Refining a minibinder against a LuxR family regulator from Flavobacterium croceum

The target is a LuxR family two component transcriptional regulator, possibly just one domain of it: MNNIQKNIVVVDDFLIVRKGVELIVKESLPLCNLFFAKTYDEVLEVLKTIKVDLVLLDINMYGEENVLIMSQIKALQTKCKILVFTSYDEKKYGVRYVKNGADGFINKLSTDQELLSAILSVLNKGSYYSDTLKNLLVKLNDEREESDTVLLDKLSNREFEIYNLLINGYGNLEISNKLNIHMSTVSTLKNRLFKKLKVYNIVELLEFAQKQSNL

The starting design is a helical minibinder of 70 residues: SRKADMYWFYRILKSKKGKELIEYIKKEINNEKLDELLKKIAEKIKKGEIDEEFYNLMEDAVKLIIKAIK

In silico complex, binder last:
Amino acid sequence: MNNIQKNIVVVDDFLIVRKGVELIVKESLPLCNLFFAKTYDEVLEVLKTIKVDLVLLDINMYGEENVLIMSQIKALQTKCKILVFTSYDEKKYGVRYVKNGADGFINKLSTDQELLSAILSVLNKGSYYSDTLKNLLVKLNDEREESDTVLLDKLSNREFEIYNLLINGYGNLEISNKLNIHMSTVSTLKNRLFKKLKVYNIVELLEFAQKQSNL
Amino acid sequence: SRKADMYWFYRILKSKKGKELIEYIKKEINNEKLDELLKKIAEKIKKGEIDEEFYNLMEDAVKLIIKAIK
Repeated sequence: MNNIQKNIVVVDDFLIVRKGVELIVKESLPLCNLFFAKTYDEVLEVLKTIKVDLVLLDINMYGEENVLIMSQIKALQTKCKILVFTSYDEKKYGVRYVKNGADGFINKLSTDQELLSAILSVLNKGSYYSDTLKNLLVKLNDEREESDTVLLDKLSNREFEIYNLLINGYGNLEISNKLNIHMSTVSTLKNRLFKKLKVYNIVELLEFAQKQSNL
Repeated sequence: SRKADMYWFYRILKSKKGKELIEYIKKEINNEKLDELLKKIAEKIKKGEIDEEFYNLMEDAVKLIIKAIK
């Protein structure tokens, strides 16, 4: 039968999210077996002991992004699907996660129906991506190094977060508070990302960003 | 993130599953201060009073939950 038991590992450091996913999924998908992990090491231990069809993966647990976990999951079970489950914006982060092994992307601020649809799509069709993300993936495969999109791929995760906040009008103090890092660290990372993007000031950064979005 | 944690807490509490979530938290954590916060939060949801005090209660509850589960 097509809906015979699927094993899903729900990975999140917050018990409300884990319990909330359980309550939503069990009501609508009662044949799915749910397993839970609150650390990445626990995820890997589950994968060593049972066959897992889907990992619903918070990529940013304990305030730390870990894209390497996806390659570790795929190394243990090559057919295991990964649905990234994060508060980060798909448009800004999705290409990076797909390149690191994600099969789909769903925002934690999505509705119950969007979450259920994403789970079913990955289980039945192998993936779940927005049309915007699909188009970005096609465009990136066709482009050469030296494009502005290639320069963005060279930013560290922290530099990319600061880039996104800067282009949305946040100042250094606001960025320091949002990312819970010292203002001196913000300044250092800001200088590094400016160098990588070949811009010298905030005006040039905004012009760079406008070219990416065709605004 | 704390924003996502707060959102998940709110969405489940407002749903028909809210009472089940509250009972689960009480059972898992067994904290009198948290139980008081959960009662006040439930009352505000019932009255539709989603104000600054509500968000402060929610934030305090989330902090206690995170501290308890490490």

The site centers on a target helix carrying L15, I16, V17, G20, V21, L23 and I24, with the charged R18, K19 and E27 among them. F14 sits in the loop just before this helix, while F85, L115 and the stretch from K108 to D112 line the other side. The binder covers this surface with helices 1, 2 and 4, and its W8 lies among the hydrophobic residues in the middle.

Every structure and binding effect described here comes from computation, and none has been measured in a laboratory. Each candidate carries one substitution and is compared with the parent sequence, meaning the best design up to that point.

1. The first candidate changes D to L at position 5, in binder helix 1, where the aspartate rests against target F14. It is predicted to bind much more weakly. The leucine reaches both F14 and I16, but binder W8 loses target V17, L21 loses I16, and I65 loses L15. Although leucine looks like a natural partner for phenylalanine, it may fit here only by unsettling the packing around it.

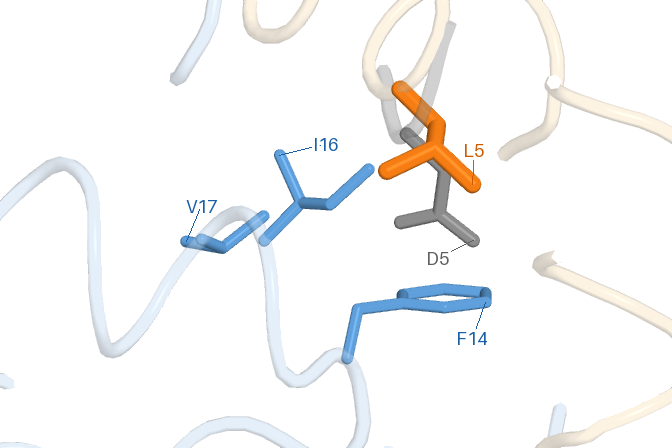
D to L at position 5 beside target F14, I16 and V17, with the old side chain in gray, the new one in orange and target residues in blue. Here and below, any dashes link polar atoms that lie close in one sampled model; a bond that most other predictions lack is treated as absent in the text.

2. In helix 2, binder L21 lies against target I16 and K19, and this candidate changes L to F at position 21. Predicted binding is sharply reduced. The phenylalanine keeps both partners, yet binder W8 comes away from target L115, I12 from I24, and I25 from I16. The larger ring probably props the surfaces apart.

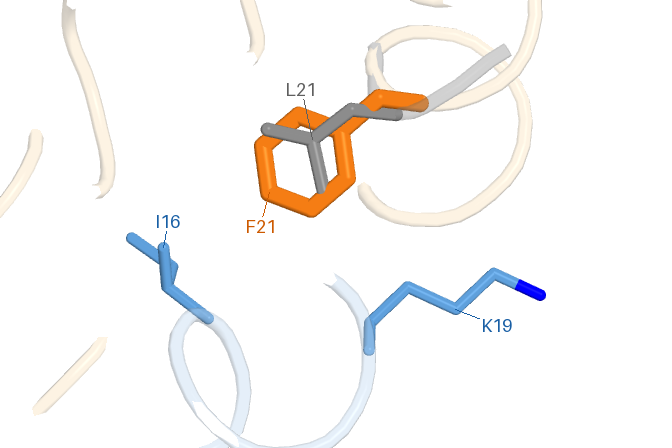
L to F at position 21, shown with target I16 and K19.

3. Binder K17, also in helix 2, leans on target L23 and E27 and forms a salt bridge with the latter. Changing K to R at position 17 is predicted to weaken binding. The arginine keeps that bridge, adds one to D112, and lies against L23 and I24. These contacts do not explain the loss, and they caution against judging a design by its salt bridges alone.

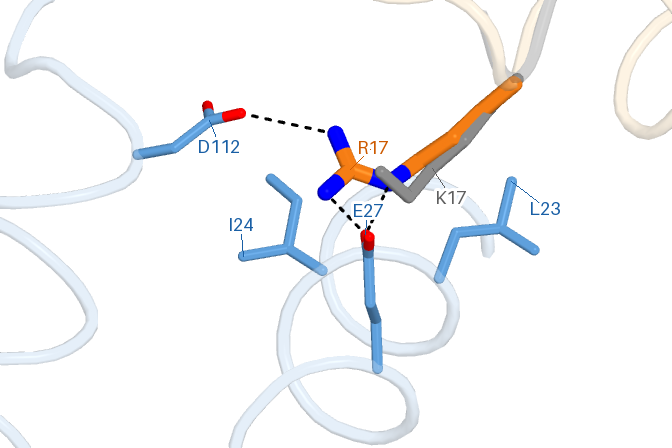
K to R at position 17, with target L23, I24, E27 and D112.

4. Next comes R to D at position 11, in helix 1. The arginine makes a hydrogen bond to the backbone of target S110 and a salt bridge with D112. The candidate is predicted to bind far more weakly. The aspartate finds no lasting partner, and binder W8 loses its hydrogen bond to the target K108 backbone, although D5 now pairs with K108. A negative charge is likely unwelcome so close to D112.

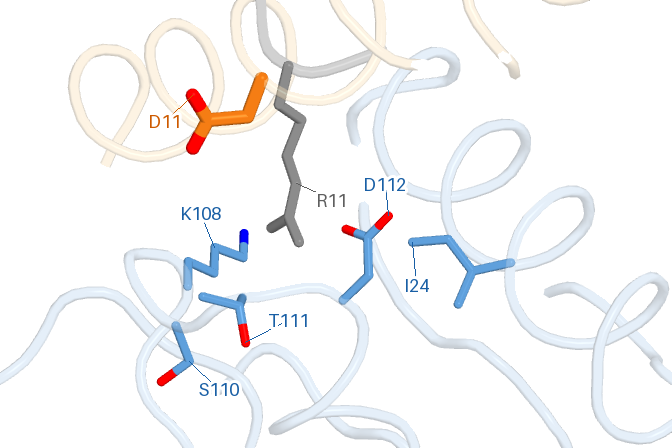
R to D at position 11, near target K108, S110, T111 and D112.

5. This candidate changes L to S at position 21, replacing the side chain that contacts target I16 and K19. Predicted binding is reduced. The serine only grazes L23, while binder I12 moves from target G20 and I24 toward I16, and E20 leaves L23. Serine seems too small to fill the space, though the predicted cost is less than with phenylalanine.

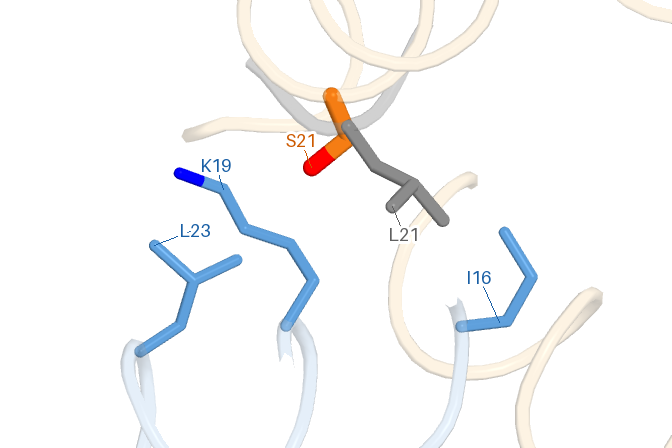
L to S at position 21, alongside target I16, K19 and L23.

6. Changing R to W at position 11 puts an aromatic ring in place of the arginine that engages the target's S110 backbone and D112. The substitution is predicted to weaken binding greatly. The tryptophan hardly reaches L109, binder A4 shifts from target K108 to S87, and W8 again loses its hydrogen bond to K108. This polar edge of the site appears to offer no pocket for a large ring.

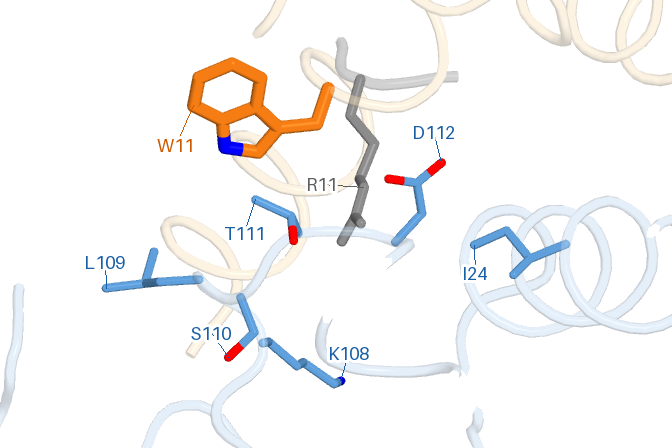
R to W at position 11, with target I24 and the stretch from K108 to D112.

7. Here the substitution is D to W at position 5, where the aspartate touches target F14. Predicted binding is greatly reduced. The model cannot place this candidate on the target with confidence, so there are no reliable new contacts to describe. Crowding near F14 is a plausible cause.

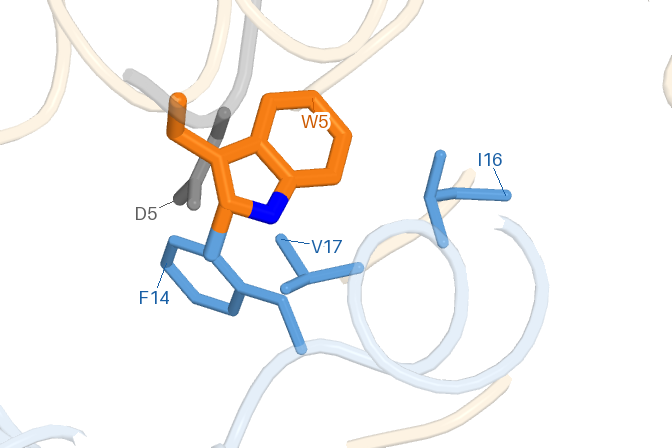
D to W at position 5, next to target F14, I16 and V17.

8. The lysine that lies along target L23 and pairs with E27 is replaced in this candidate, K to V at position 17. The result is predicted to bind more weakly. Valine keeps only the contact with L23, and binder W8 loses both target G20 and its hydrogen bond to K108. The missing salt bridge may contribute, but since arginine keeps it and also does worse, lysine's shape probably matters along with its charge.

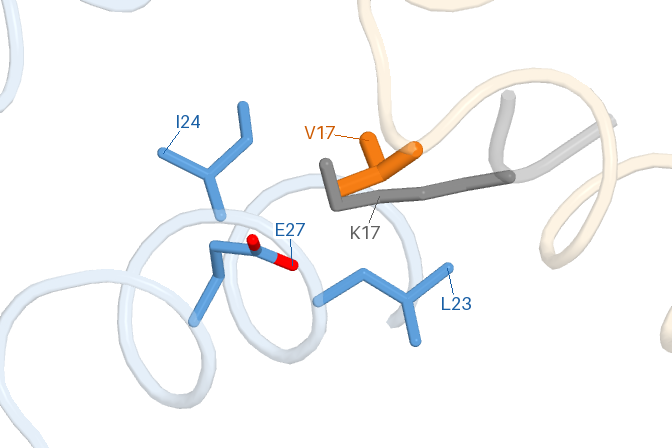
K to V at position 17, shown with target L23, I24 and E27.

9. With R to L at position 11, a nonpolar side chain takes over from the arginine bonded to target S110 and D112. Predicted binding is reduced, though less than with aspartate or tryptophan. The leucine just brushes S110, and the salt bridge between binder K16 and target E27 also disappears. Leucine can neither donate a side-chain hydrogen bond nor pair with D112, which likely accounts for the drop.

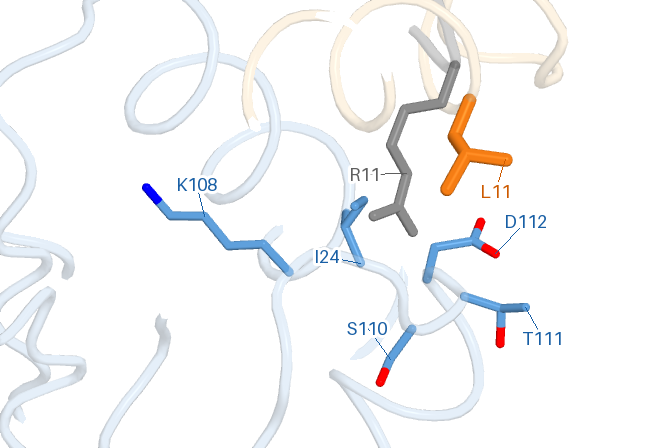
R to L at position 11, near target K108, S110, T111 and D112.

10. Binder Y24, in helix 2, sits against target L15 and K19. Changing Y to R at position 24 is predicted to weaken binding severely. No trustworthy arrangement of the complex emerges, so any explanation is tentative. Arginine gives up a broad aromatic face beside L15 and would bring a positive charge close to K19.

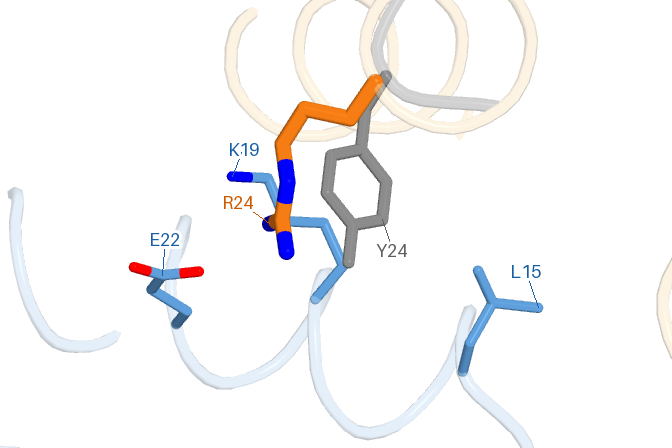
Y to R at position 24, overlaid on the parent's pose, with target L15, K19 and E22.

11. Changing D to G at position 5 removes the side chain that meets target F14. This candidate is predicted to bind much more weakly. Glycine makes only glancing contact with F14, I16 and V17. Binder R11 gains hydrogen bonds to the target backbone at K108 and T111, but A4 loses K108 and L21 loses I16. Glycine may leave a gap and loosen the helix. With larger side chains also faring poorly, aspartate's size and polarity seem well matched to this spot.

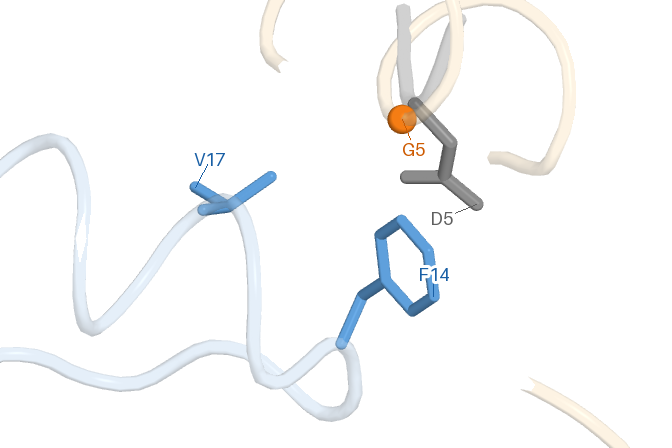
D to G at position 5, beside target F14 and V17.

12. This candidate changes Y to H at position 24, putting a different ring where tyrosine contacts target L15 and K19. Predicted binding is strongly reduced. As with arginine, the binder's placement is too uncertain to read contacts from. Histidine is smaller and more polar than tyrosine, so both results suggest a need for a broad, largely nonpolar surface here.

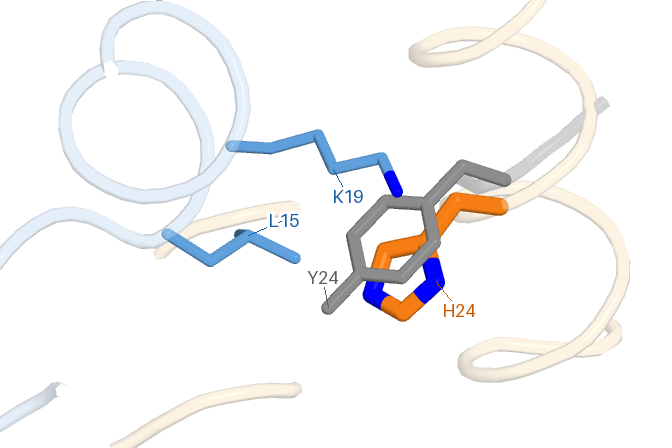
Y to H at position 24, overlaid on the parent's pose, with target L15 and K19.

13. Near the start of helix 1, binder A4 tucks against target K108. The substitution A to S at position 4 is predicted to weaken binding. The serine sits at the fringe of S87 and L109 without a firm hold on K108. Its hydroxyl may be going unrewarded, and serine is also less inclined than alanine to form a helix.

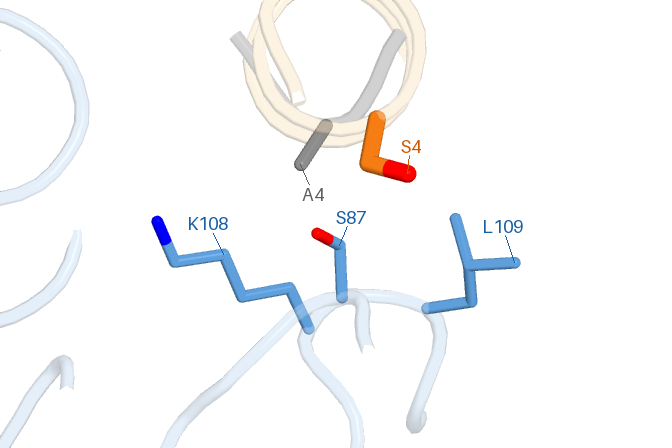
A to S at position 4, with target S87, K108 and L109.

14. At the end of helix 4, binder I69 rests on target F14 and L15, and this candidate changes I to E at position 69. It is predicted to bind more tightly and becomes the parent sequence. The glutamate still touches L15, and now makes a hydrogen bond to its backbone and a salt bridge with target R18. Contact with F14 is given up, as is that between binder I65 and L15. At this rim of the hydrophobic patch, satisfying polar partners appears to be worth more than the lost packing.

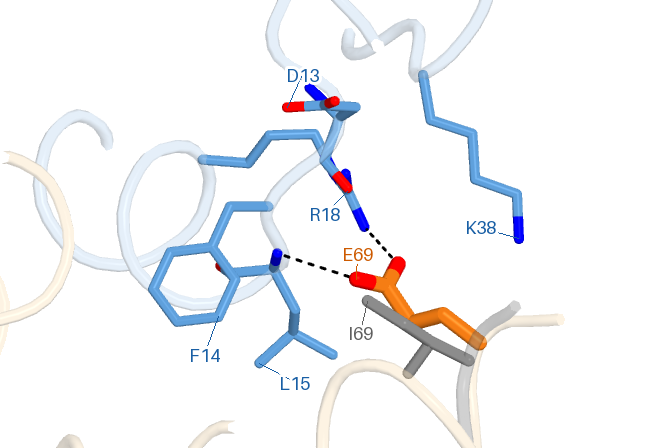
I to E at position 69, among target D13, F14, L15, R18 and K38.

15. With E69 in place, L to F at position 21 is tested again, the leucine still lying against target I16 and K19. Predicted binding is greatly reduced. The ring contacts I16, K19 and L23, but binder I25 once more loses target I16. The same result in both backgrounds supports the idea that phenylalanine is too bulky here.

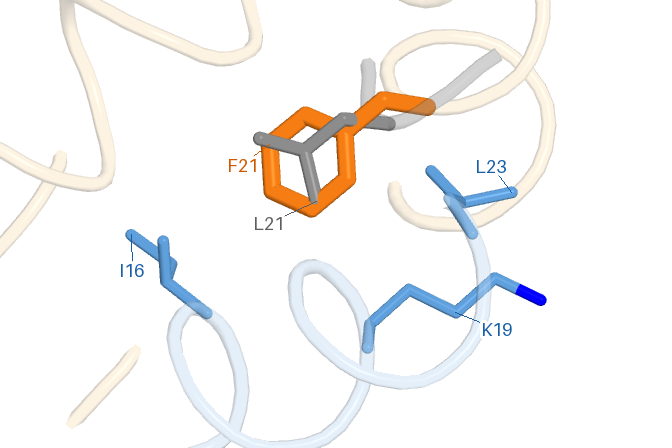
L to F at position 21 in the E69 background, with target I16, K19 and L23.

16. This candidate changes R to K at position 11. In the current parent, the arginine makes hydrogen bonds to the backbone of target L109 and S110, without the salt bridge to D112 seen at the start. The substitution is predicted to strengthen binding, and this design, with K11 and E69, becomes the parent sequence. The lysine settles against D112 and forms a salt bridge with it. Nearby, binder Y7 gains a hydrogen bond to the S110 backbone and K3 meets target L109. Lysine keeps the positive charge that aspartate, tryptophan and leucine lack, and its slimmer tip may leave Y7 room to reach the loop.

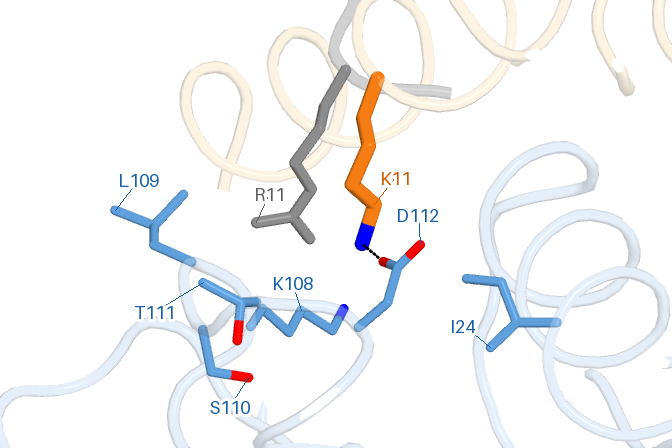
R to K at position 11, with target I24 and the stretch from K108 to D112.

17. Changing L to E at position 21 puts an acid where leucine contacts target I16 and K19. The candidate is predicted to bind far more weakly. The glutamate forms a salt bridge with K19 and touches L23, but leaves I16. Binder I12 also slips off target I24, and K16 loses its bridge to E27. Unlike position 69, this spot seems to need nonpolar packing that a charge pair cannot replace.

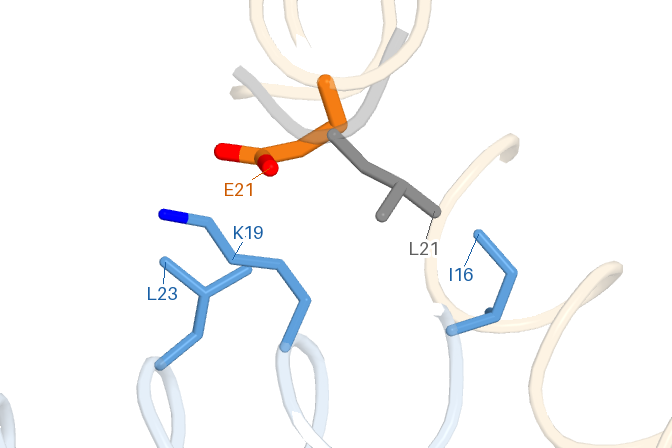
L to E at position 21, alongside target I16, K19 and L23.

18. Binder E20, in helix 2, touches target L23, and this candidate reverses its charge with E to K at position 20. Predicted binding is essentially unchanged, and the parent sequence stays as it is. The lysine keeps the contact with L23, and binder K17 picks up target I24. The contact probably relies on the carbon chain that both residues share, with the charge mattering little.

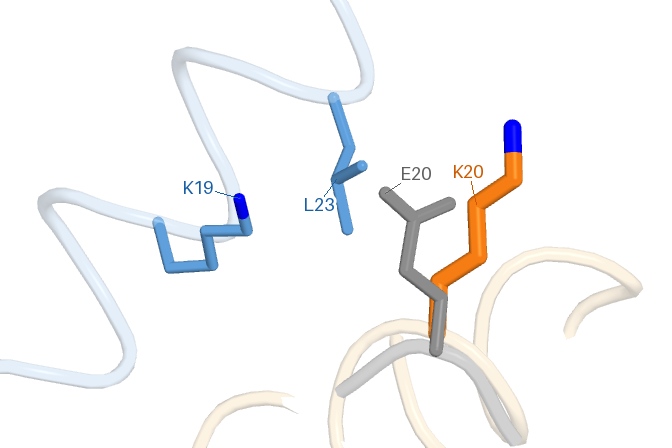
E to K at position 20, shown with target K19 and L23.

The best design overall is candidate 16, which carries I to E at position 69 and R to K at position 11. It is predicted to bind much more tightly than the starting design, and its interface is modelled with confidence.

Its sequence is: SRKADMYWFYKILKSKKGKELIEYIKKEINNEKLDELLKKIAEKIKKGEIDEEFYNLMEDAVKLIIKAEK

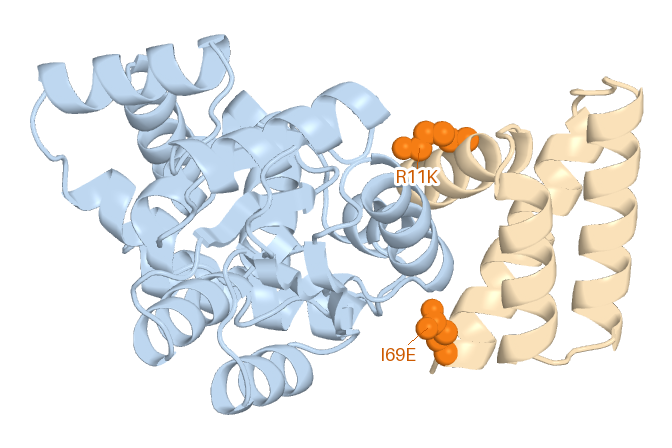
The whole final complex, with the target in pale blue, the binder in pale orange and the side chains that differ from the start as orange spheres.

For this target, the predictions favor a closely fitted hydrophobic center with well-placed charges around it. Binder W8 lies against target V17, G20, V21, I24, F85 and L115 and makes a hydrogen bond to the K108 backbone. Binder F9, I12 and I25 cover more of the target helix, while V62, I65 and I66 surround F14. None of these is substituted, so their importance is inferred from the modelled structure alone.

Among the tested binder positions, the predictions favor a medium-sized nonpolar leucine at 21 against I16 and K19, and a broad tyrosine ring at 24 against L15 and K19. They prefer a small alanine at 4 beside K108 and a compact aspartate at 5 beside F14. Around the rim, they favor lysine at 11 for D112, lysine at 17 for E27, and glutamate at 69 for R18 and the L15 backbone. Position 20 accepts either glutamate or lysine.

The changes to avoid, by the same predictions, are large hydrophobic residues or glycine at 5, loss of the positive charge at 11, replacement of the tyrosine at 24 with arginine or histidine, and a bulkier, much smaller or acidic residue at 21. An added salt bridge is no guarantee of tighter predicted binding, and seems to help most at the rim, where it leaves the central packing intact.